The target is a cytoplasmic protein from Bacteroidota.

Target sequence: MNPDILKEIITTPMPYGKYKGVMIADLPSHYLEWFSTQGFPKGKLGMLLATTFEIKTNGLQEIIDNLKSLVVSD

Starting nanobody, numbered sequentially along the chain: QLQLVESGGGLVQPGGSLRLSCEASGFAVGSYVMAWYRQAPGKQRELVAFIFRTGVTLYADSVKGRFTISRDNAKNTVYLQMNSLRPEDTAIYYCAKVGPGRGGKADYYWGKGTPVTVSS

Folding the sequences together gives this model.
């Protein structure tokens, strides 16, 4: 049904912290890793951060790159 | 010992449905990114769907709206529900466990595959 979660990682800015305003998909890997050691926030923000971390750590960055291409052409 | 066993493939008419199962042993499917890929004769293996640990799913554009990946952690099984099948869906379907590999690339552990033929 809903691919919107993956689109949300490229369209949702981080709402706070050192990288406030940076799209979640563009957060540095070390920042996502810090969340993984401290625990991701609950709720949708945590799901977006954790999914982005999974993509980057599993070597699936092409997914993010392809999503960005599709959004731009829309 | 890690093991992925796919089942549920077969011959089906266009417009038909099949449900593929991938039963895992040696690890919990809910603890990894799990995937379905397919390979048609003479073509490279291509992504069909991912399901992330978070439960987020991703589909190739060619199957979006027709296929659904899911998992049942209690049965340690990943499913692919395939509806509105077309001849171009004909392929061997592979279940995979996805993990970090070398050089920032994914490392895949593949099942043996289950063949699907869509033909009138």
């Amino acid at each position: 049904m809903n691919p919107d979660i993956l689109k949300e990682i490229i369209t949702t800015p981080m709402p706070y912290g050192k990288y406030k305003g940076v799209m979640i998909a563009d957060l540095p890997s070390h920042y996502l890793e810090w969340f993984s050691t401290q625990g991701f926030p609950k709720g949708k923000l945590g799901m977006l951060l954790a999914t982005t971390f999974e993509i980057k750590t599993n070597g699936l960055q092409e997914i993010i790159d392809n999503l960005k291409s599709l959004v731009v052409s829309d | 010992q890690l093991q992925l066993v796919e089942s549920g493939g077969g011959l089906v008419q266009p417009g038909g449905s099949l449900r593929l199962s991938c039963e895992a042993s040696g690890f919990a499917v809910g603890s990894y990114v799990m995937a379905w890929y397919r390979q048609a004769p003479g073509k490279q293996r291509e992504l069909v769907a991912f399901i992330f640990r978070t439960g987020v799913t991703l589909y190739a554009d060619s199957v979006k709206g027709r296929f659904t990946i899911s998992r049942d952690n209690a049965k340690n099984t990943v499913y692919l529900q395939m509806n509105s099948l077309r001849p171009e869906d004909t392929a061997i379907y592979y279940c995979a466990k996805v993990g970090p590999g070398r050089g920032g690339k994914a490392d895949y552990y593949w099942g043996k595959g289950t063949p699907v033929t869509v033909s009138s």

All structures and binding outcomes here come from computation, and none has been measured.

The first mutant carries Gly104Ala in the binder's CDR3, where the glycine only grazes target Gly59. This variant shows reduced predicted binding relative to the starting design, which remains the running best. Alanine makes the same marginal contact, while several interactions shift elsewhere: binder Val33 meets target Glu54, binder Thr54 loses its backbone hydrogen bond to that glutamate, binder Ala106 gains one to target Gly59, and binder Lys64 approaches the like charge of target Lys7. The loop may depend on glycine's conformational freedom.

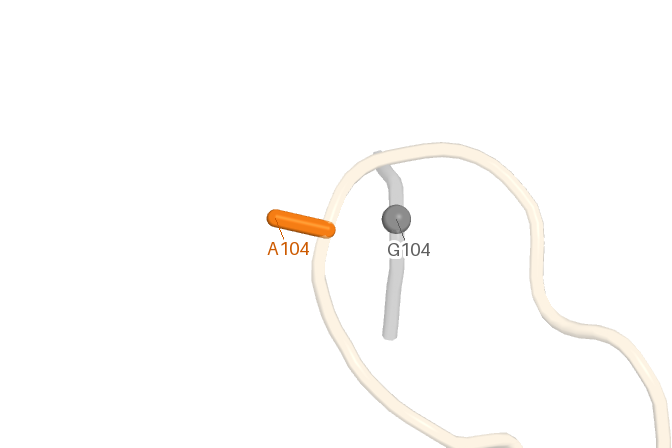
The binder at Gly104Ala, with the old residue gray and the new one orange; target residues, blue in close-ups, are too distant to appear here. Here and below, any dashes link polar atoms that lie close in one sampled model; the text goes by what most predictions agree on, which may be fewer bonds.

Gly99Glu places an acid at a CDR3 position that lightly brushes target Asn58. The substitution is predicted to be affinity-neutral and is not kept. Glutamate engages Asn58 no more than glycine does. Binder Pro100 now rests against that asparagine, and binder Ala106 forms a backbone hydrogen bond with target Gly59, without evident net benefit.

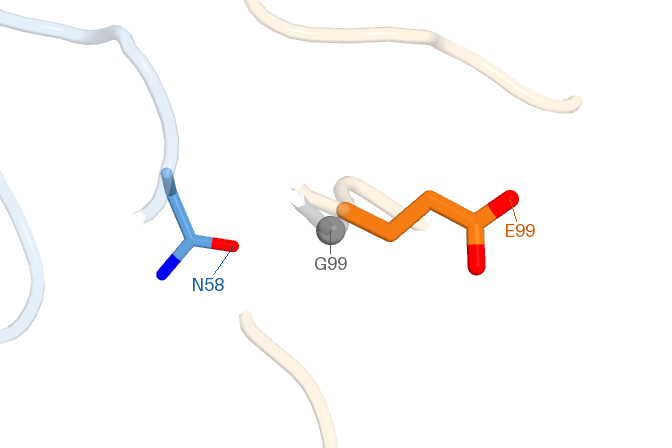
Gly99Glu beside target Asn58.

Thr54Ile alters a CDR2 residue that lies against target Ala50 and Thr51, hydrogen-bonds to Thr51, and makes a backbone hydrogen bond to target Glu54. When it is introduced, the modelled complex is about as tight as before, so threonine stays. Isoleucine preserves the packing and the backbone bond but lacks a hydroxyl for Thr51. Binder Val56 also loses contact with Thr51, while binder Ala106 bonds to the backbone of target Gly59. Nonpolar contact may make up for the missing hydrogen bond.

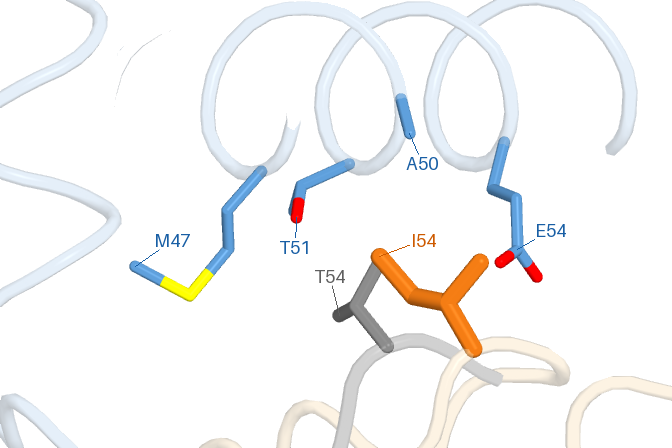
Thr54Ile with target Met47, Ala50, Thr51 and Glu54.

Val56Glu puts a charge in CDR2 where valine contacts target Ile5, Leu6, Met47 and Thr51. The variant shows essentially unchanged predicted binding and is set aside. Glutamate retains only the Ile5 and Met47 contacts, and the backbone bond between binder Ala106 and target Gly59 appears again. Perhaps the glutamate's methylene groups cover part of this nonpolar patch while its carboxylate stays in water.

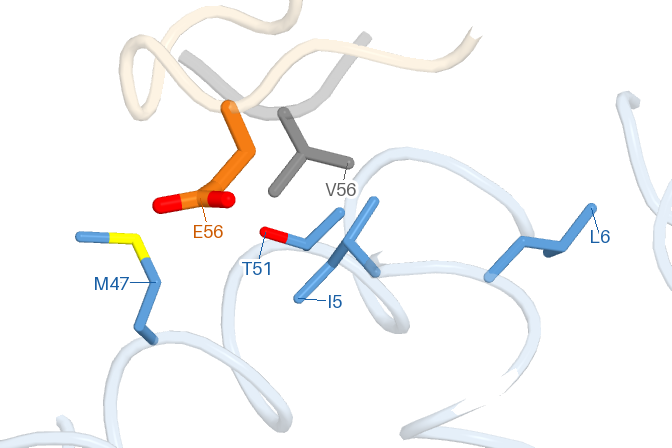
Val56Glu with target Ile5, Leu6, Met47 and Thr51.

Gly104Ser adds a small polar side chain to the CDR3 glycine that skims target Gly59. It is computed to be affinity-reducing, and the starting design stands. Serine hardly engages the target, although binder Gly101 and Ala106 gain backbone hydrogen bonds with target Thr57 and Gly59, respectively. These gains do not explain the decline. Since alanine is also unfavorable, even a small side chain may disturb the loop here.

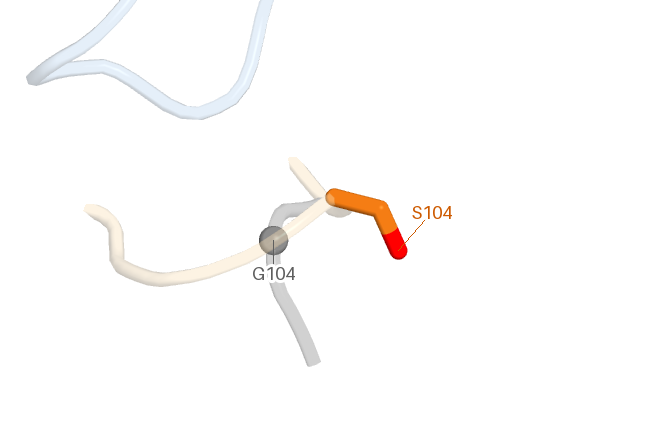
Gly104Ser, with the old binder superimposed on the new pose and no target residue near enough to draw.

Val98Ser replaces a CDR3 valine that sits against target Leu60. With serine in place, the predicted complex is far weaker, and the mutant is discarded. No reliable bound arrangement emerges, so its contacts cannot be described. A likely cause is the loss of hydrophobic contact with Leu60, which a small polar side chain would cover poorly.

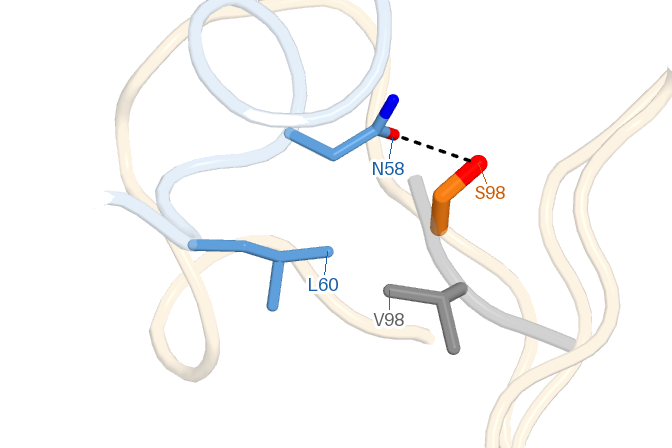
Val98Ser with target Asn58 and Leu60.

Val56Leu lengthens the CDR2 side chain that touches target Ile5, Leu6, Met47 and Thr51. This variant shows improved predicted binding and becomes the running best. Leucine keeps Ile5, Met47 and Thr51, while binder Phe52 takes over the Leu6 contact. Binder Val33 meets target Glu54 and binder Pro100 meets target Asn58, although binder Thr54 loses its backbone bond to Glu54. Because glutamate brings no gain here, the benefit probably requires both extra reach and nonpolar character.

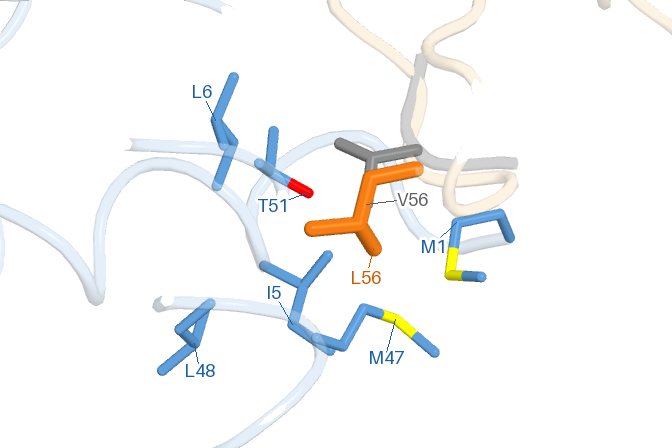
Val56Leu among target Met1, Ile5, Leu6, Met47, Leu48 and Thr51.

Phe52Leu removes a CDR2 aromatic ring that spans target Leu6, Thr51, Glu54 and Ile55. The prediction marks it as strongly affinity-reducing, so phenylalanine is retained. Leucine reaches only Glu54, and binder Thr54 loses its packing against target Ala50 and Thr51 along with its hydrogen bond to the latter. New contacts from binder Val33 to target Asn58 and from binder Ala106 to target Gly59 do not compensate. The broad ring seems both to fill this helical surface and to keep its own loop seated.

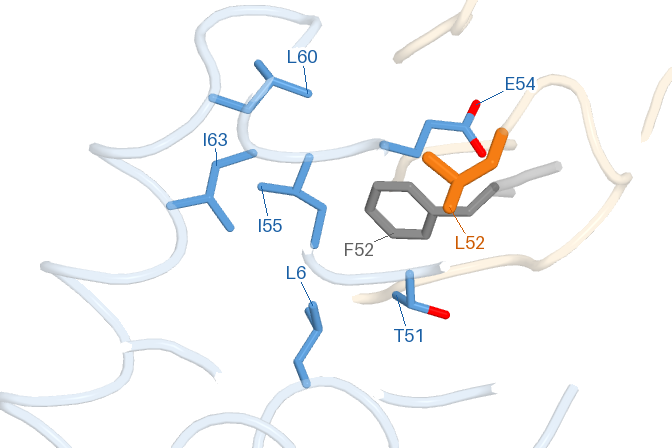
Phe52Leu among target Leu6, Thr51, Glu54, Ile55, Leu60 and Ile63.

Arg53Ser shortens a CDR2 residue that leans on target Glu54 and makes a backbone hydrogen bond to it. When serine is introduced, the modelled complex is tighter, and the substitution joins Val56Leu in the running best. The backbone bond persists, and the serine side chain adds a hydrogen bond to the same glutamate. Arginine forms no salt bridge there despite its charge, so a short, well-placed hydroxyl plausibly serves better than a long, flexible cation.

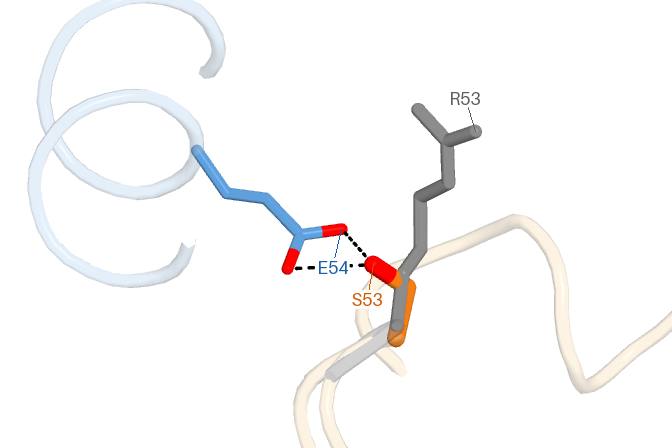
Arg53Ser beside target Glu54.

Tyr59Phe takes the hydroxyl from a CDR2 tyrosine that rests on target Pro3. The variant shows about the same predicted binding as the running best and is not adopted. Phenylalanine has no persistent contact with the target, which suggests that touching Pro3 contributes little.

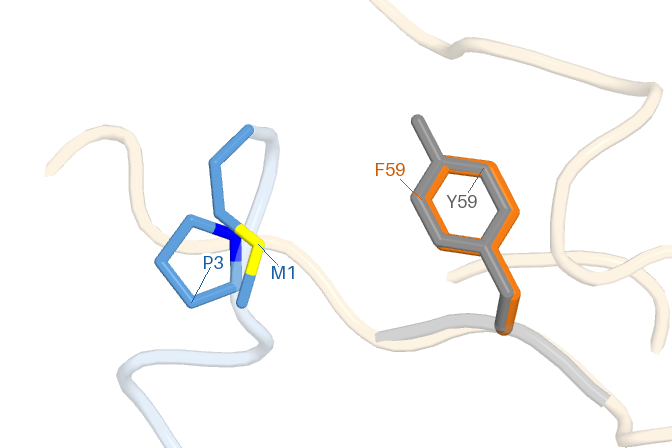
Tyr59Phe with target Met1 and Pro3.

Gly99His brings an imidazole ring to the CDR3 position that just reaches target Asn58. It is predicted to be affinity-enhancing and is carried forward. Histidine itself still only brushes Asn58, but binder Val98 now packs against that asparagine and binder Ala106 pairs with its backbone. The effect is probably indirect, through loop shape. Glutamate gives no gain here in the starting design, so simply replacing glycine may not suffice, though the backgrounds differ.

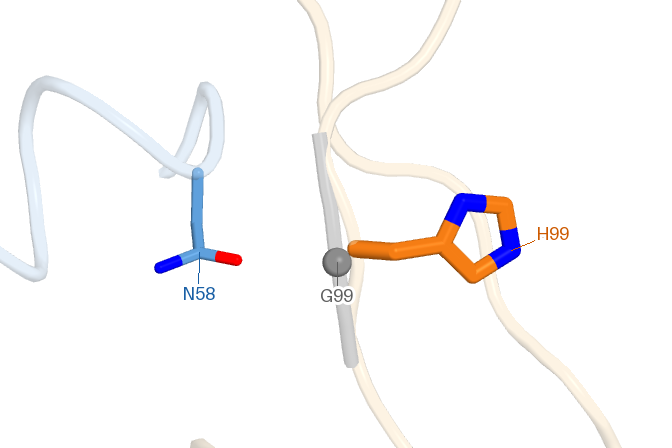
Gly99His beside target Asn58.

Leu58Val trims a CDR2 side chain that bridges target Leu6 and Ile63. With this substitution, the computed complex is much weaker, and the running best is unchanged. Valine touches Leu6 but no longer Ile63, and binder Phe52 loses its own contact with Leu6. Binder Lys64 gives up a salt bridge with target Asp4 while also leaving the like charge of target Lys7. The shorter side chain appears unable to span the hydrophobic patch, loosening the interface around it.

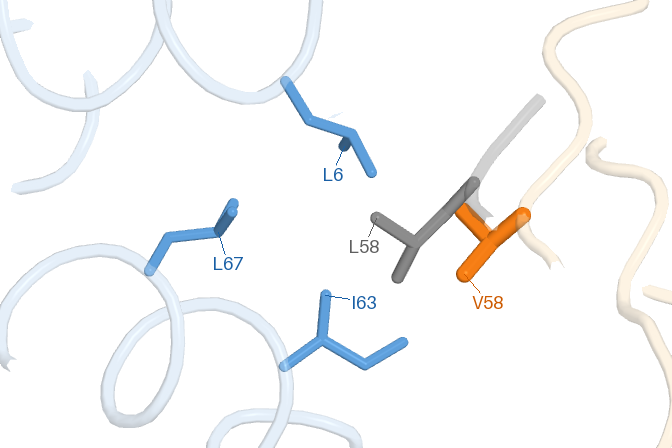
Leu58Val with target Leu6, Ile63 and Leu67.

Tyr59Arg exchanges the CDR2 ring lying against target Pro3 for a positive charge. The variant shows no appreciable change in predicted binding, and tyrosine stays. Arginine forms a salt bridge with target Asp4, but binder Lys64 loses its bridge to the same aspartate. One ion pair apparently just replaces another.

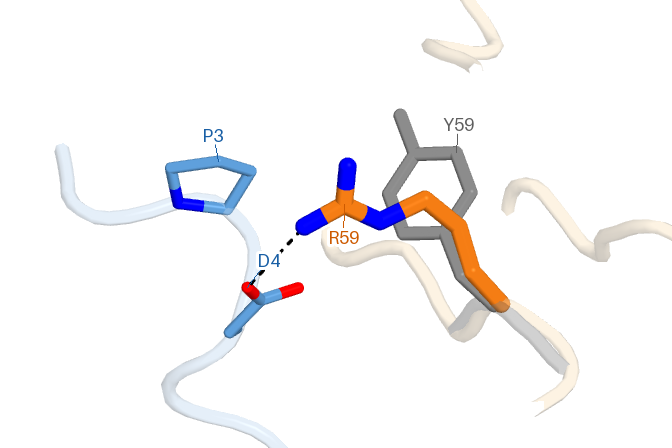
Tyr59Arg with target Pro3 and Asp4.

Tyr32Arg changes a CDR1 residue in glancing contact with target Glu54. It is computed to be affinity-neutral and is left out. Arginine remains equally peripheral and forms no salt bridge, while binder Val98 and Ala106 lose their packing and backbone bond, respectively, with target Asn58. Merely placing a positive charge near the glutamate seems to offer little.

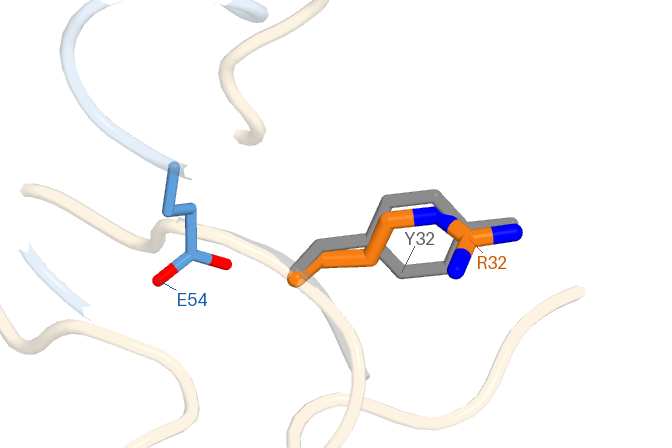
Tyr32Arg beside target Glu54.

Leu58Tyr installs an aromatic side chain where the CDR2 leucine contacts target Leu6 and Ile63. When it is introduced, the predicted complex is tighter, and this mutant becomes the running best. Tyrosine keeps both contacts, extends to target Leu67 and hydrogen-bonds to target Asn66. The order of valine, leucine and tyrosine suggests that reach matters here, with the ring covering more nonpolar surface and the hydroxyl finding a polar partner at its edge.

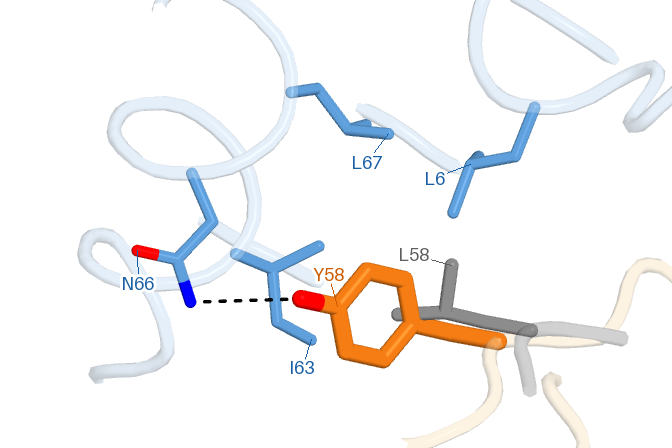
Leu58Tyr with target Leu6, Ile63, Asn66 and Leu67.

Lys105His replaces a CDR3 lysine in faint contact with target Asn58 and Gly59. This variant shows roughly unchanged predicted binding and is not kept. Histidine touches the same residues just as lightly, so neither side chain appears to contribute much.

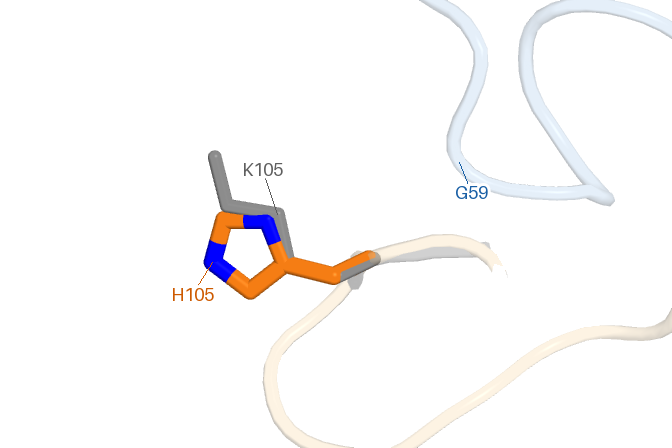
Lys105His beside target Gly59.

The best design overall is Arg53Ser + Val56Leu + Leu58Tyr + Gly99His. It is predicted to bind far better than the starting nanobody, and its interface is modelled with confidence.

Final sequence: QLQLVESGGGLVQPGGSLRLSCEASGFAVGSYVMAWYRQAPGKQRELVAFIFSTGLTYYADSVKGRFTISRDNAKNTVYLQMNSLRPEDTAIYYCAKVHPGRGGKADYYWGKGTPVTVSS

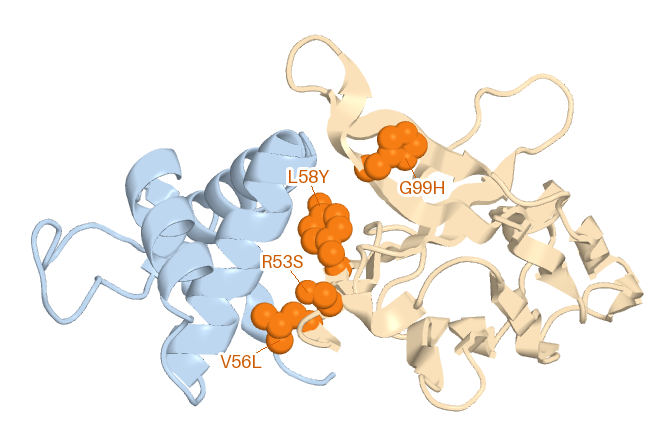
The whole final complex, with the target pale blue, the binder pale orange and the side chains that differ from the start as orange spheres.

The predictions favor a binder that covers the target's nonpolar helical surface mainly through CDR2. Binder position 52 suits a broad aromatic ring, with phenylalanine contacting target Leu6, Thr51, Glu54, Ile55 and Ile63 in the final model. Binder position 58 favors tyrosine, long enough to reach target Leu67 and Asn66, and position 56 favors leucine against target Ile5, Leu6, Met47 and Thr51. Binder Phe50, which is never varied, covers target Leu60 and Ile63, and the hydrophobic Val98 of CDR3 also meets Leu60.

Around this core, the models favor well-placed hydrogen bonds. Serine at binder position 53 engages target Glu54, and histidine at binder position 99 appears to help the CDR3 backbone pair with target Asn58. Binder position 54 accepts threonine or isoleucine, and positions 32, 59 and 105 tolerate the substitutions tried.

The changes to avoid, according to the predictions, are smaller side chains at binder positions 52 and 58, a small polar residue at 98, and replacement of binder Gly104. None of the added charges improves predicted binding, even where a new salt bridge forms.